# Nanobody variants against an OmpR family DNA-binding response regulator

Target, an OmpR family DNA-binding response regulator: MPETQVKPKVLVADDERVIADTLAIILNQSGFEATAVYSGEKAVETAKTLKPDMLISDVIMTDLNGIDAAIKIRALLPSCKILLFSGQAATADLLDRARVQGHEFEILAKPVHPQDLLARLRS

Starting nanobody, numbered sequentially along its chain: QLQLVESGGGLVQAGGSMRLSCAASGSISGLDFGWHRQAPGKQRELVAAILPGGTALDDSVKGRFTISRDNTKNTVYLQMNSLKVEDTAVYYCARFPFTSPPDIYWGQGTQVTVSS

Predicted complex (target, then binder):
């Protein structure tokens, strides 16, 4: 059911367009205002104008990975809630490097179920 | 791995109706699904999704398409009414959750051709 309140703005970043678009459509019909982007650099660029309340991003992306994008977005928007999808050993190394630099992020382990995503965003 | 097989496509006149079926190799209870389509020279796009909490439809098909499921037959359906030439595409059923790669599980699809 639609809320009468202001919808939270969510930026969804995944270089698999089908995934990003699917999540955005589900979120838009679940009480959010979702925008999909398909690269880490586009996520950072879009965040400057959109000023999202939340970022949902895959870690592994072809240009700027999701961790580096999230670091940049956190610097721009300190109150933005950030949620990263992680499921590979290479992802673990990137997360470790970010932690050494003082950055920790909320992680959803792959595979990501849309109902679990929605529950996490509302909590 | 849950296997998904699309069927029910074919040739239909504009304004007509068609129902697509997505038969799963096992139980679909508690799972999320989506119908996607890809027209020649275009990227694959979501058409409809079904979740335990409800359904979601792309704006281009709202009021015309309905997604549904029958857990006893392990089948997800896409009812397409008031079809337009623009709906011409190969239609694919895919389950959620999605993860980048290799977790998108695409079948062969079923061709829908809408003639004017």
């Amino acid at each position: 059911m639609p809320e009468t309140q202001v919808k939270p703005k969510v930026l969804v970043a995944d270089d698999e367009r089908v995934i990003a678009d699917t999540l955005a459509i589900i979120l838009n019909q679940s009480g959010f205002e979702a925008t999909a982007v398909y690269s880490g650099e586009k996520a950072v660029e879009t965040a400057k104008t959109l000023k999202p309340d939340m970022l949902i991003s895959d870690v592994i992306m072809t240009d700027l990975n999701g961790i580096d994008a999230a670091i940049k977005i956190r610097a721009l928007l300190p109150s933005c809630k950030i949620l990263l999808f992680s499921g590979q050993a290479a992802t673990a190394d990137l997360l470790d490097r970010a932690r050494v630099q003082g950055h920790e992020f909320e992680i959803l382990a792959k595979p990501v179920h849309p109902q679990d995503l929605l529950a996490r965003l509302r909590s | 791995q849950l296997q998904l097989v699309e069927s029910g496509g074919g040739l239909v006149q504009a304004g007509g109706s068609m129902r697509l079926s997505c038969a799963a190799s096992g139980s679909i209870s508690g799972l999320d699904f989506g119908w996607h389509r890809q027209a020649p020279g275009k990227q694959r796009e979501l058409v409809a999704a079904i979740l335990p909490g409800g359904t979601a439809l792309d704006d281009s098909v709202k009021g015309r398409f309905t997604i549904s499921r029958d857990n006893t037959k392990n089948t997800v359906y896409l009812q397409m009414n008031s079809l337009k030439v623009e709906d011409t595409a190969v239609y694919y059923c895919a389950r959620f959750p999605f993860t980048s790669p290799p977790d998108i599980y695409w079948g062969q699809g079923t061709q829908v051709t809408v003639s004017s």

All complexes described here were modelled, and the binding outcomes drawn from them are predictions rather than measurements.

## F96->L and I104->T

The first mutant changed two CDR3 residues: F96, which lay against target T22, I26 and P114, and I104, which grazed target E16 and I19. The pair was predicted to be beneficial, and this mutant became the parent.

L96 kept only target P114, T104 had no lasting contact, and binder Q43 lost its hydrogen bond to target R17. Smaller side chains may have let CDR3 settle more comfortably, but the contacts did not explain the gain, and neither mutation could be credited alone.

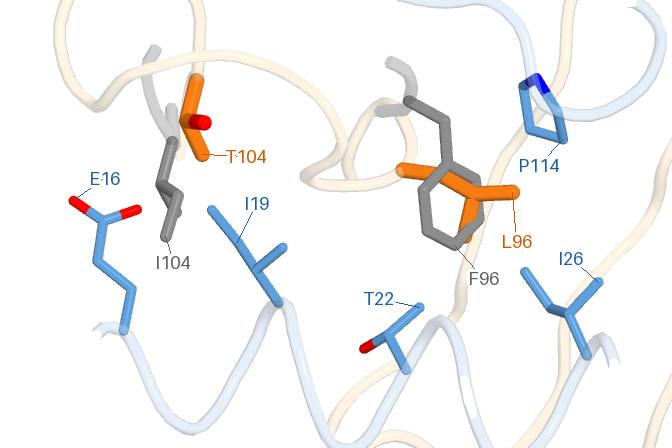
F96->L and I104->T, with old side chains in gray, new ones in orange and target E16, I19, T22, I26 and P114 in blue. The close-ups each come from a single predicted structure, whose polar contacts are dashed; the text counts only contacts that most of the models share.

## A49->L and D103->F

In the parent, A49 of CDR2 rested against target I26, and D103 of CDR3 brushed target P111. The mutant was far less likely to bind, by the model, and was dropped. It could not be placed reliably on the target. Leucine may have been too large for the space beside the target helix, although the phenylalanine could also have been responsible.

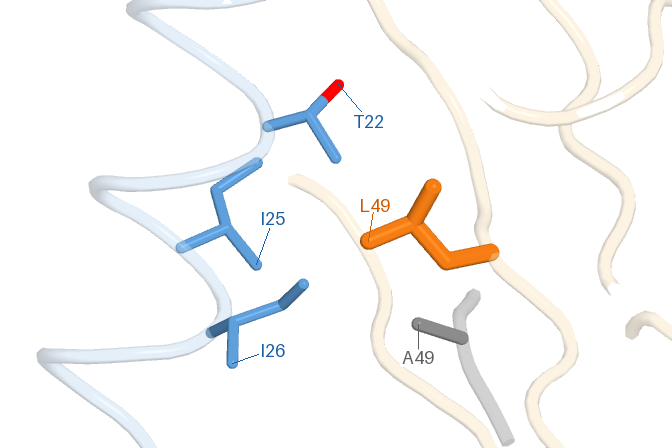
A49->L beside target T22, I25 and I26.

## P97->D

P97 in CDR3 had no consistent contact with the target. Aspartate there was predicted to be neutral, so the parent kept proline. D97 reached just to the edge of the target loop formed by P111, V112 and H113, probably too loosely for its charge to matter.

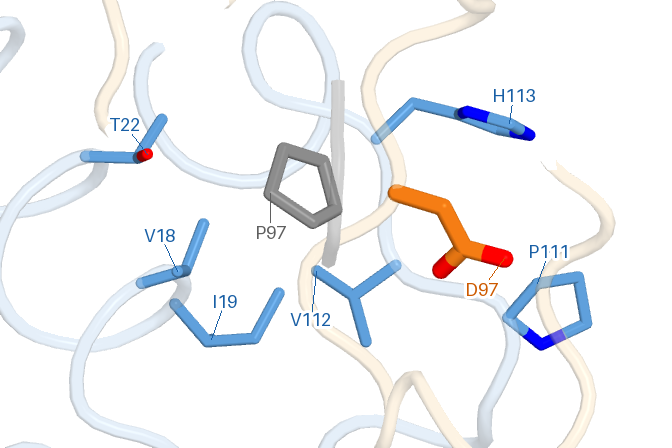
P97->D with target V18, I19, T22, P111, V112 and H113.

## P52->I

This mutation replaced a CDR2 proline that sat against target Q115. By the model, the mutant was much more likely to bind, and it became the parent.

The nanobody shifted on the target. I52 now met target H113, while two framework residues gained contacts, L46 with target D21 and W106 with target V18. Releasing proline's backbone constraint plausibly allowed a better fit across the interface, beyond anything the isoleucine itself touched.

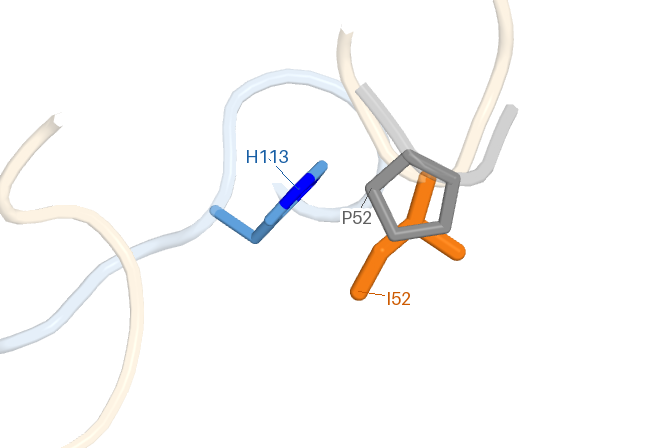
P52->I near target H113, with the old binder laid onto the new pose.

## T55->A

T55 in CDR2 made a backbone hydrogen bond to target Q29. The change to alanine left the modelled likelihood of binding about the same and was not kept. A55 made the same bond, as expected of an interaction that does not need the threonine side chain.

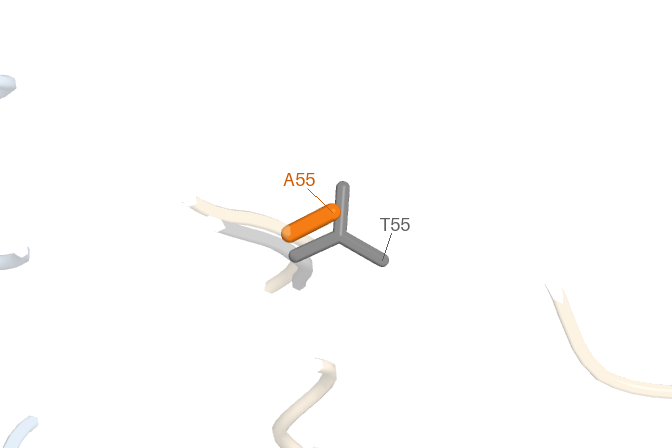
T55->A, with no target residue close enough to be drawn.

## D32->L

D32 in CDR1 was hydrogen-bonded to target H113. Leucine was predicted to be strongly deleterious, and the aspartate stayed. The model found no dependable arrangement for this complex. Leucine has a similar branched shape but no side-chain hydrogen-bond acceptor, which suggests that the histidine needed a polar partner here.

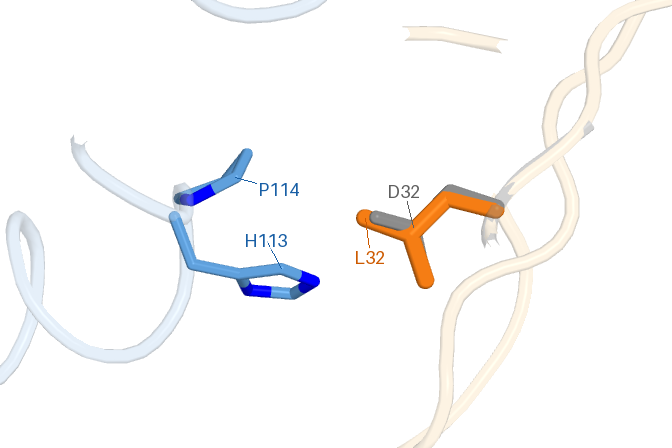
D32->L near target H113 and P114, with the mutant laid onto the parent's pose.

## D58->T and F98->V

Binder D58 in CDR2 leaned on target I25, while F98 in CDR3 nestled among target I19, T22, L23, H113 and P114. Together the mutations made binding far less likely in the model, so the parent stood.

T58 still met target I25, but V98 reached only target V18 and I19. The pose moved, bringing binder P97 against target P111, V112 and H113. Target H113 lost both its hydrogen bond with binder D32 and its contact with binder I52, and binder L46 left target D21. Valine was probably too small to fill the phenyl ring's place, though its effect was not isolated.

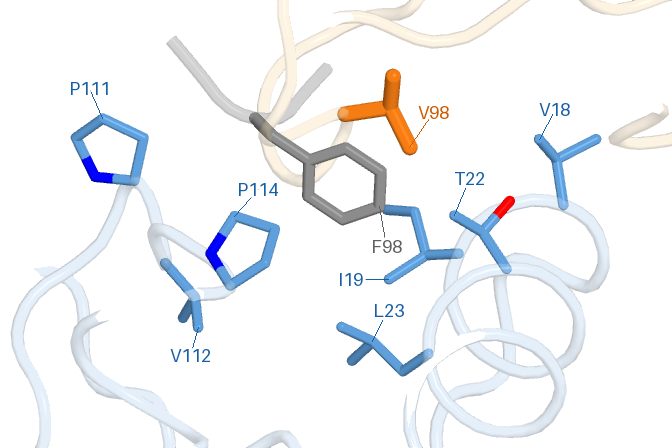
F98->V among target V18, I19, T22, L23, P111, V112 and P114.

## D103->R

In this parent, D103 of CDR3 made no persistent contact with the target. Reversing its charge was predicted to be beneficial, and the mutant became the parent. R103 made no persistent contact either, so the contacts offered no explanation. Longer-range attraction to acidic target residues or a change in the loop's preferred shape may have contributed.

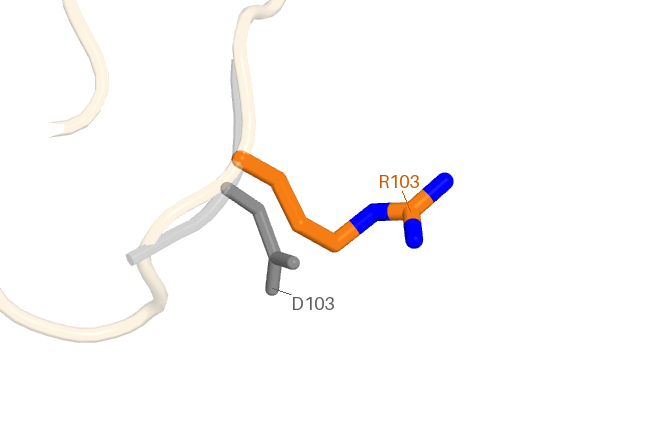
D103->R, with no target residue near enough to appear.

## T99->L

T99 in CDR3 lightly touched target H113. With leucine in its place, the nanobody was much less likely to bind, by the model, and the mutation was discarded. No reliable binding geometry emerged. The larger, nonpolar side chain may have crowded the target loop around H113.

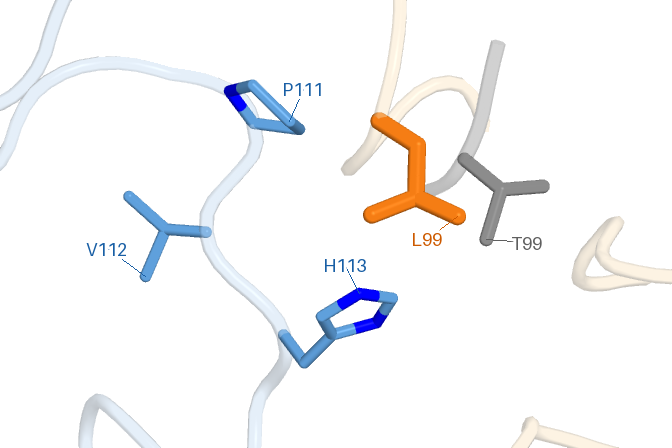
T99->L beside target P111, V112 and H113.

## I52->V and G53->N

These neighbouring CDR2 residues made only glancing contacts, I52 with target H113 and G53 with target Q115. The prediction for the pair was neutral, and the parent was unchanged. Neither V52 nor N53 stayed in touch with the target. This supported the idea that the earlier gain at position 52 owed more to replacing proline than to touching the histidine.

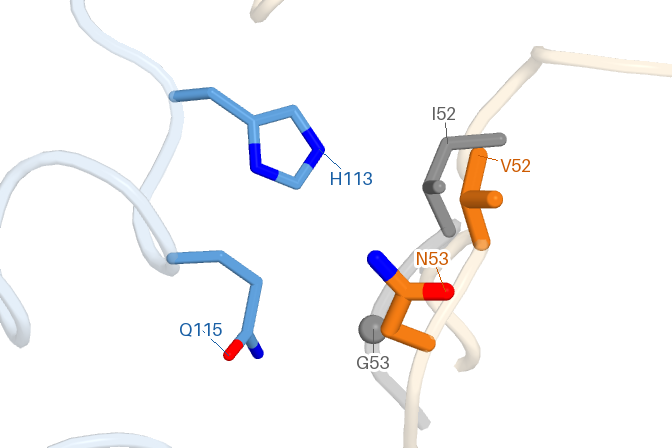
I52->V and G53->N near target H113 and Q115.

## F98->P

The ring of binder F98 bridged target I19 and T22 on one side and target H113 and P114 on the other. The model rated proline as strongly deleterious, and F98 was retained. The mutant had no well-defined position on the target. Proline removes the aromatic surface and restricts the backbone, and either effect could have undone the centre of the interface.

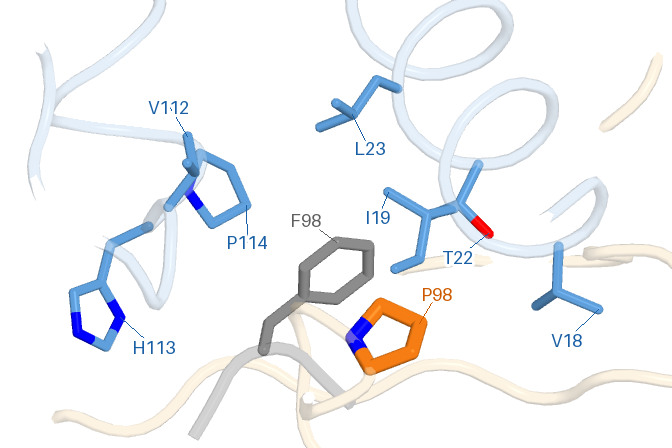
F98->P among target V18, I19, T22, L23, V112, H113 and P114.

## T104->S

This mutation removed a methyl group from T104, a CDR3 residue that skimmed target V18. Binding became far less likely, by the model, so threonine stayed.

S104 had no regular target contact. Elsewhere, binder D32 lost its close packing with target H113, binder L46 parted from target D21, and binder T55 lost its backbone hydrogen bond to target Q29. Such scattered losses suggested that threonine's branched side chain helped shape CDR3 and thereby seat the whole nanobody.

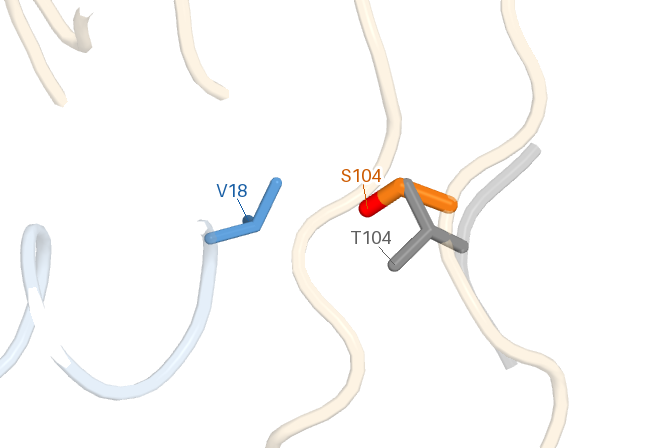
T104->S beside target V18.

## P101->L and T104->I

Within CDR3, P101 had no stable target contact, and T104, here returned to its starting isoleucine, lay just within reach of target V18. The combination was predicted to be highly deleterious and was not carried forward. Its complex was too uncertain for contacts to be read. Losing the proline may have loosened the loop, or isoleucine may have suited this pose poorly, but the two effects were not separated.

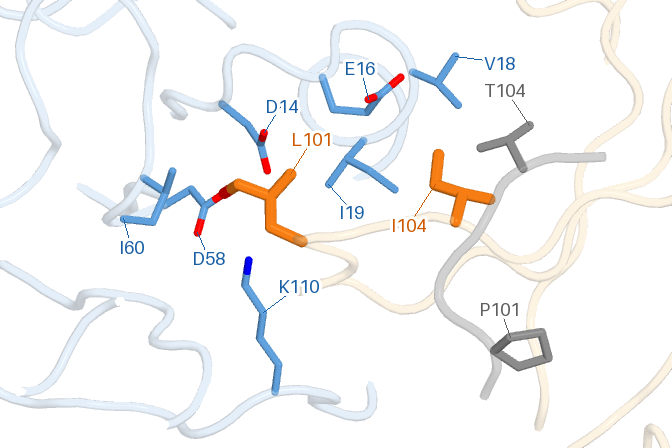
P101->L and T104->I with target D14, E16, V18, I19, D58, I60 and K110.

## T55->A alongside R103

Alanine was tried again at binder T55, whose backbone still bonded to target Q29 in the parent carrying R103. It was again predicted to be neutral and was left out. The hydrogen bond survived, although binder A56 lost contact with target I26. The side chain at position 55 appeared to matter little in either background.

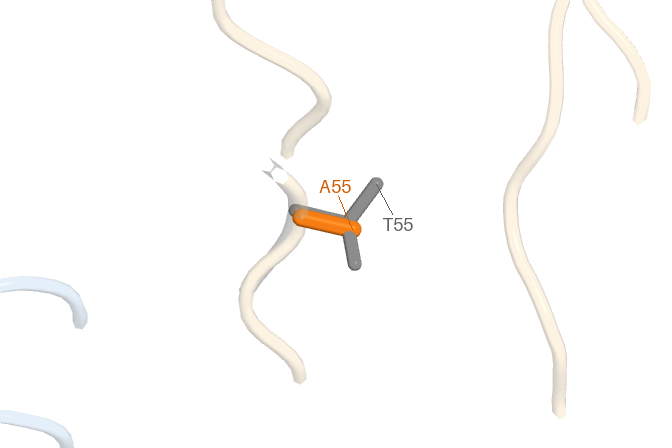
T55->A, with no target residue within drawing distance.

## P97->E and R103->G

By this stage, P97 of CDR3 lay against target V18 and I19, while binder R103 had no settled target contact. The double mutant was far less likely to bind, by the model, and was set aside.

In a shifted pose, E97 met target H113. Binder D32 lost its hydrogen bond and packing with that histidine and touched target P114 instead. Binder A56 and D58 gained contacts with target Q29 and I25, respectively, while binder L46 lost target D21. Glutamate may have competed with D32 for the histidine. However, aspartate at 97 had been tolerated in an earlier parent, and replacing the favorable arginine with flexible glycine could also have been costly.

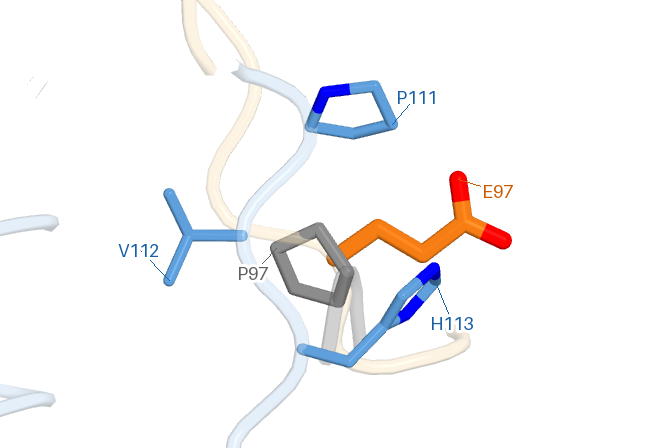
P97->E near target P111, V112 and H113, with the old binder laid onto the new pose.

## T99->S

Serine replaced binder T99, which had only a marginal contact with target H113. The model found this mutant about as likely to bind as the parent, which was kept. S99 had no sustained target contact. Taken with the leucine result, this suggested that a small polar residue suited the position even without touching the target.

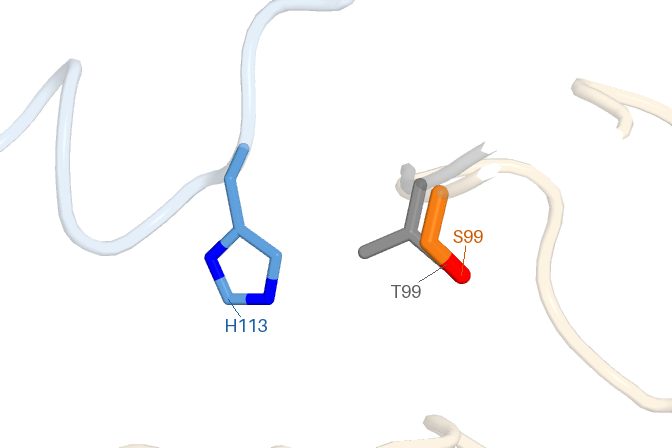
T99->S beside target H113.

## P52->I, F96->L, D103->R and I104->T together

The best design of the series carried these four mutations. It was far more likely to bind than the starting nanobody, by the model, and its interface was predicted with confidence.

Final nanobody: QLQLVESGGGLVQAGGSMRLSCAASGSISGLDFGWHRQAPGKQRELVAAILIGGTALDDSVKGRFTISRDNTKNTVYLQMNSLKVEDTAVYYCARLPFTSPPRTYWGQGTQVTVSS

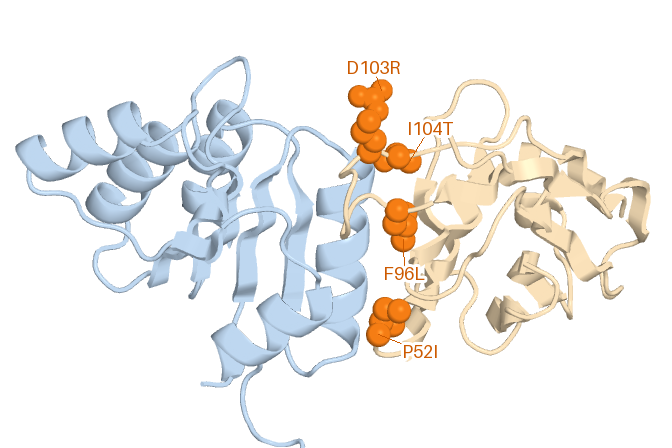
The whole final complex, with the target in pale blue, the binder in pale orange and side chains that differ from the start as orange spheres.

The predictions favored a largely hydrophobic binder surface covering the target helix from V18 to Q29 and the adjacent H113 and P114. Binder F98 and L51 bridged those two regions. Along the helix, binder P97 and W106 covered the V18 end, L46 met target D21, T22 and I25, and A56 met target I25 and I26. Two hydrogen bonds completed the interface, between binder D32 and target H113 and between the backbone at binder position 55 and target Q29.

On the binder, the model preferred an aromatic ring at 98, a hydrogen-bonding aspartate at 32 and a small polar residue at 99. It also favored isoleucine or valine over proline at 52, arginine over aspartate at 103 and threonine over serine at 104, although these positions made little or no direct contact. The predictions argued against leucine at 32 or 99, against giving up the ring at 98 and, less certainly because they came from paired mutations, against added bulk at 49 or loss of the proline at 101.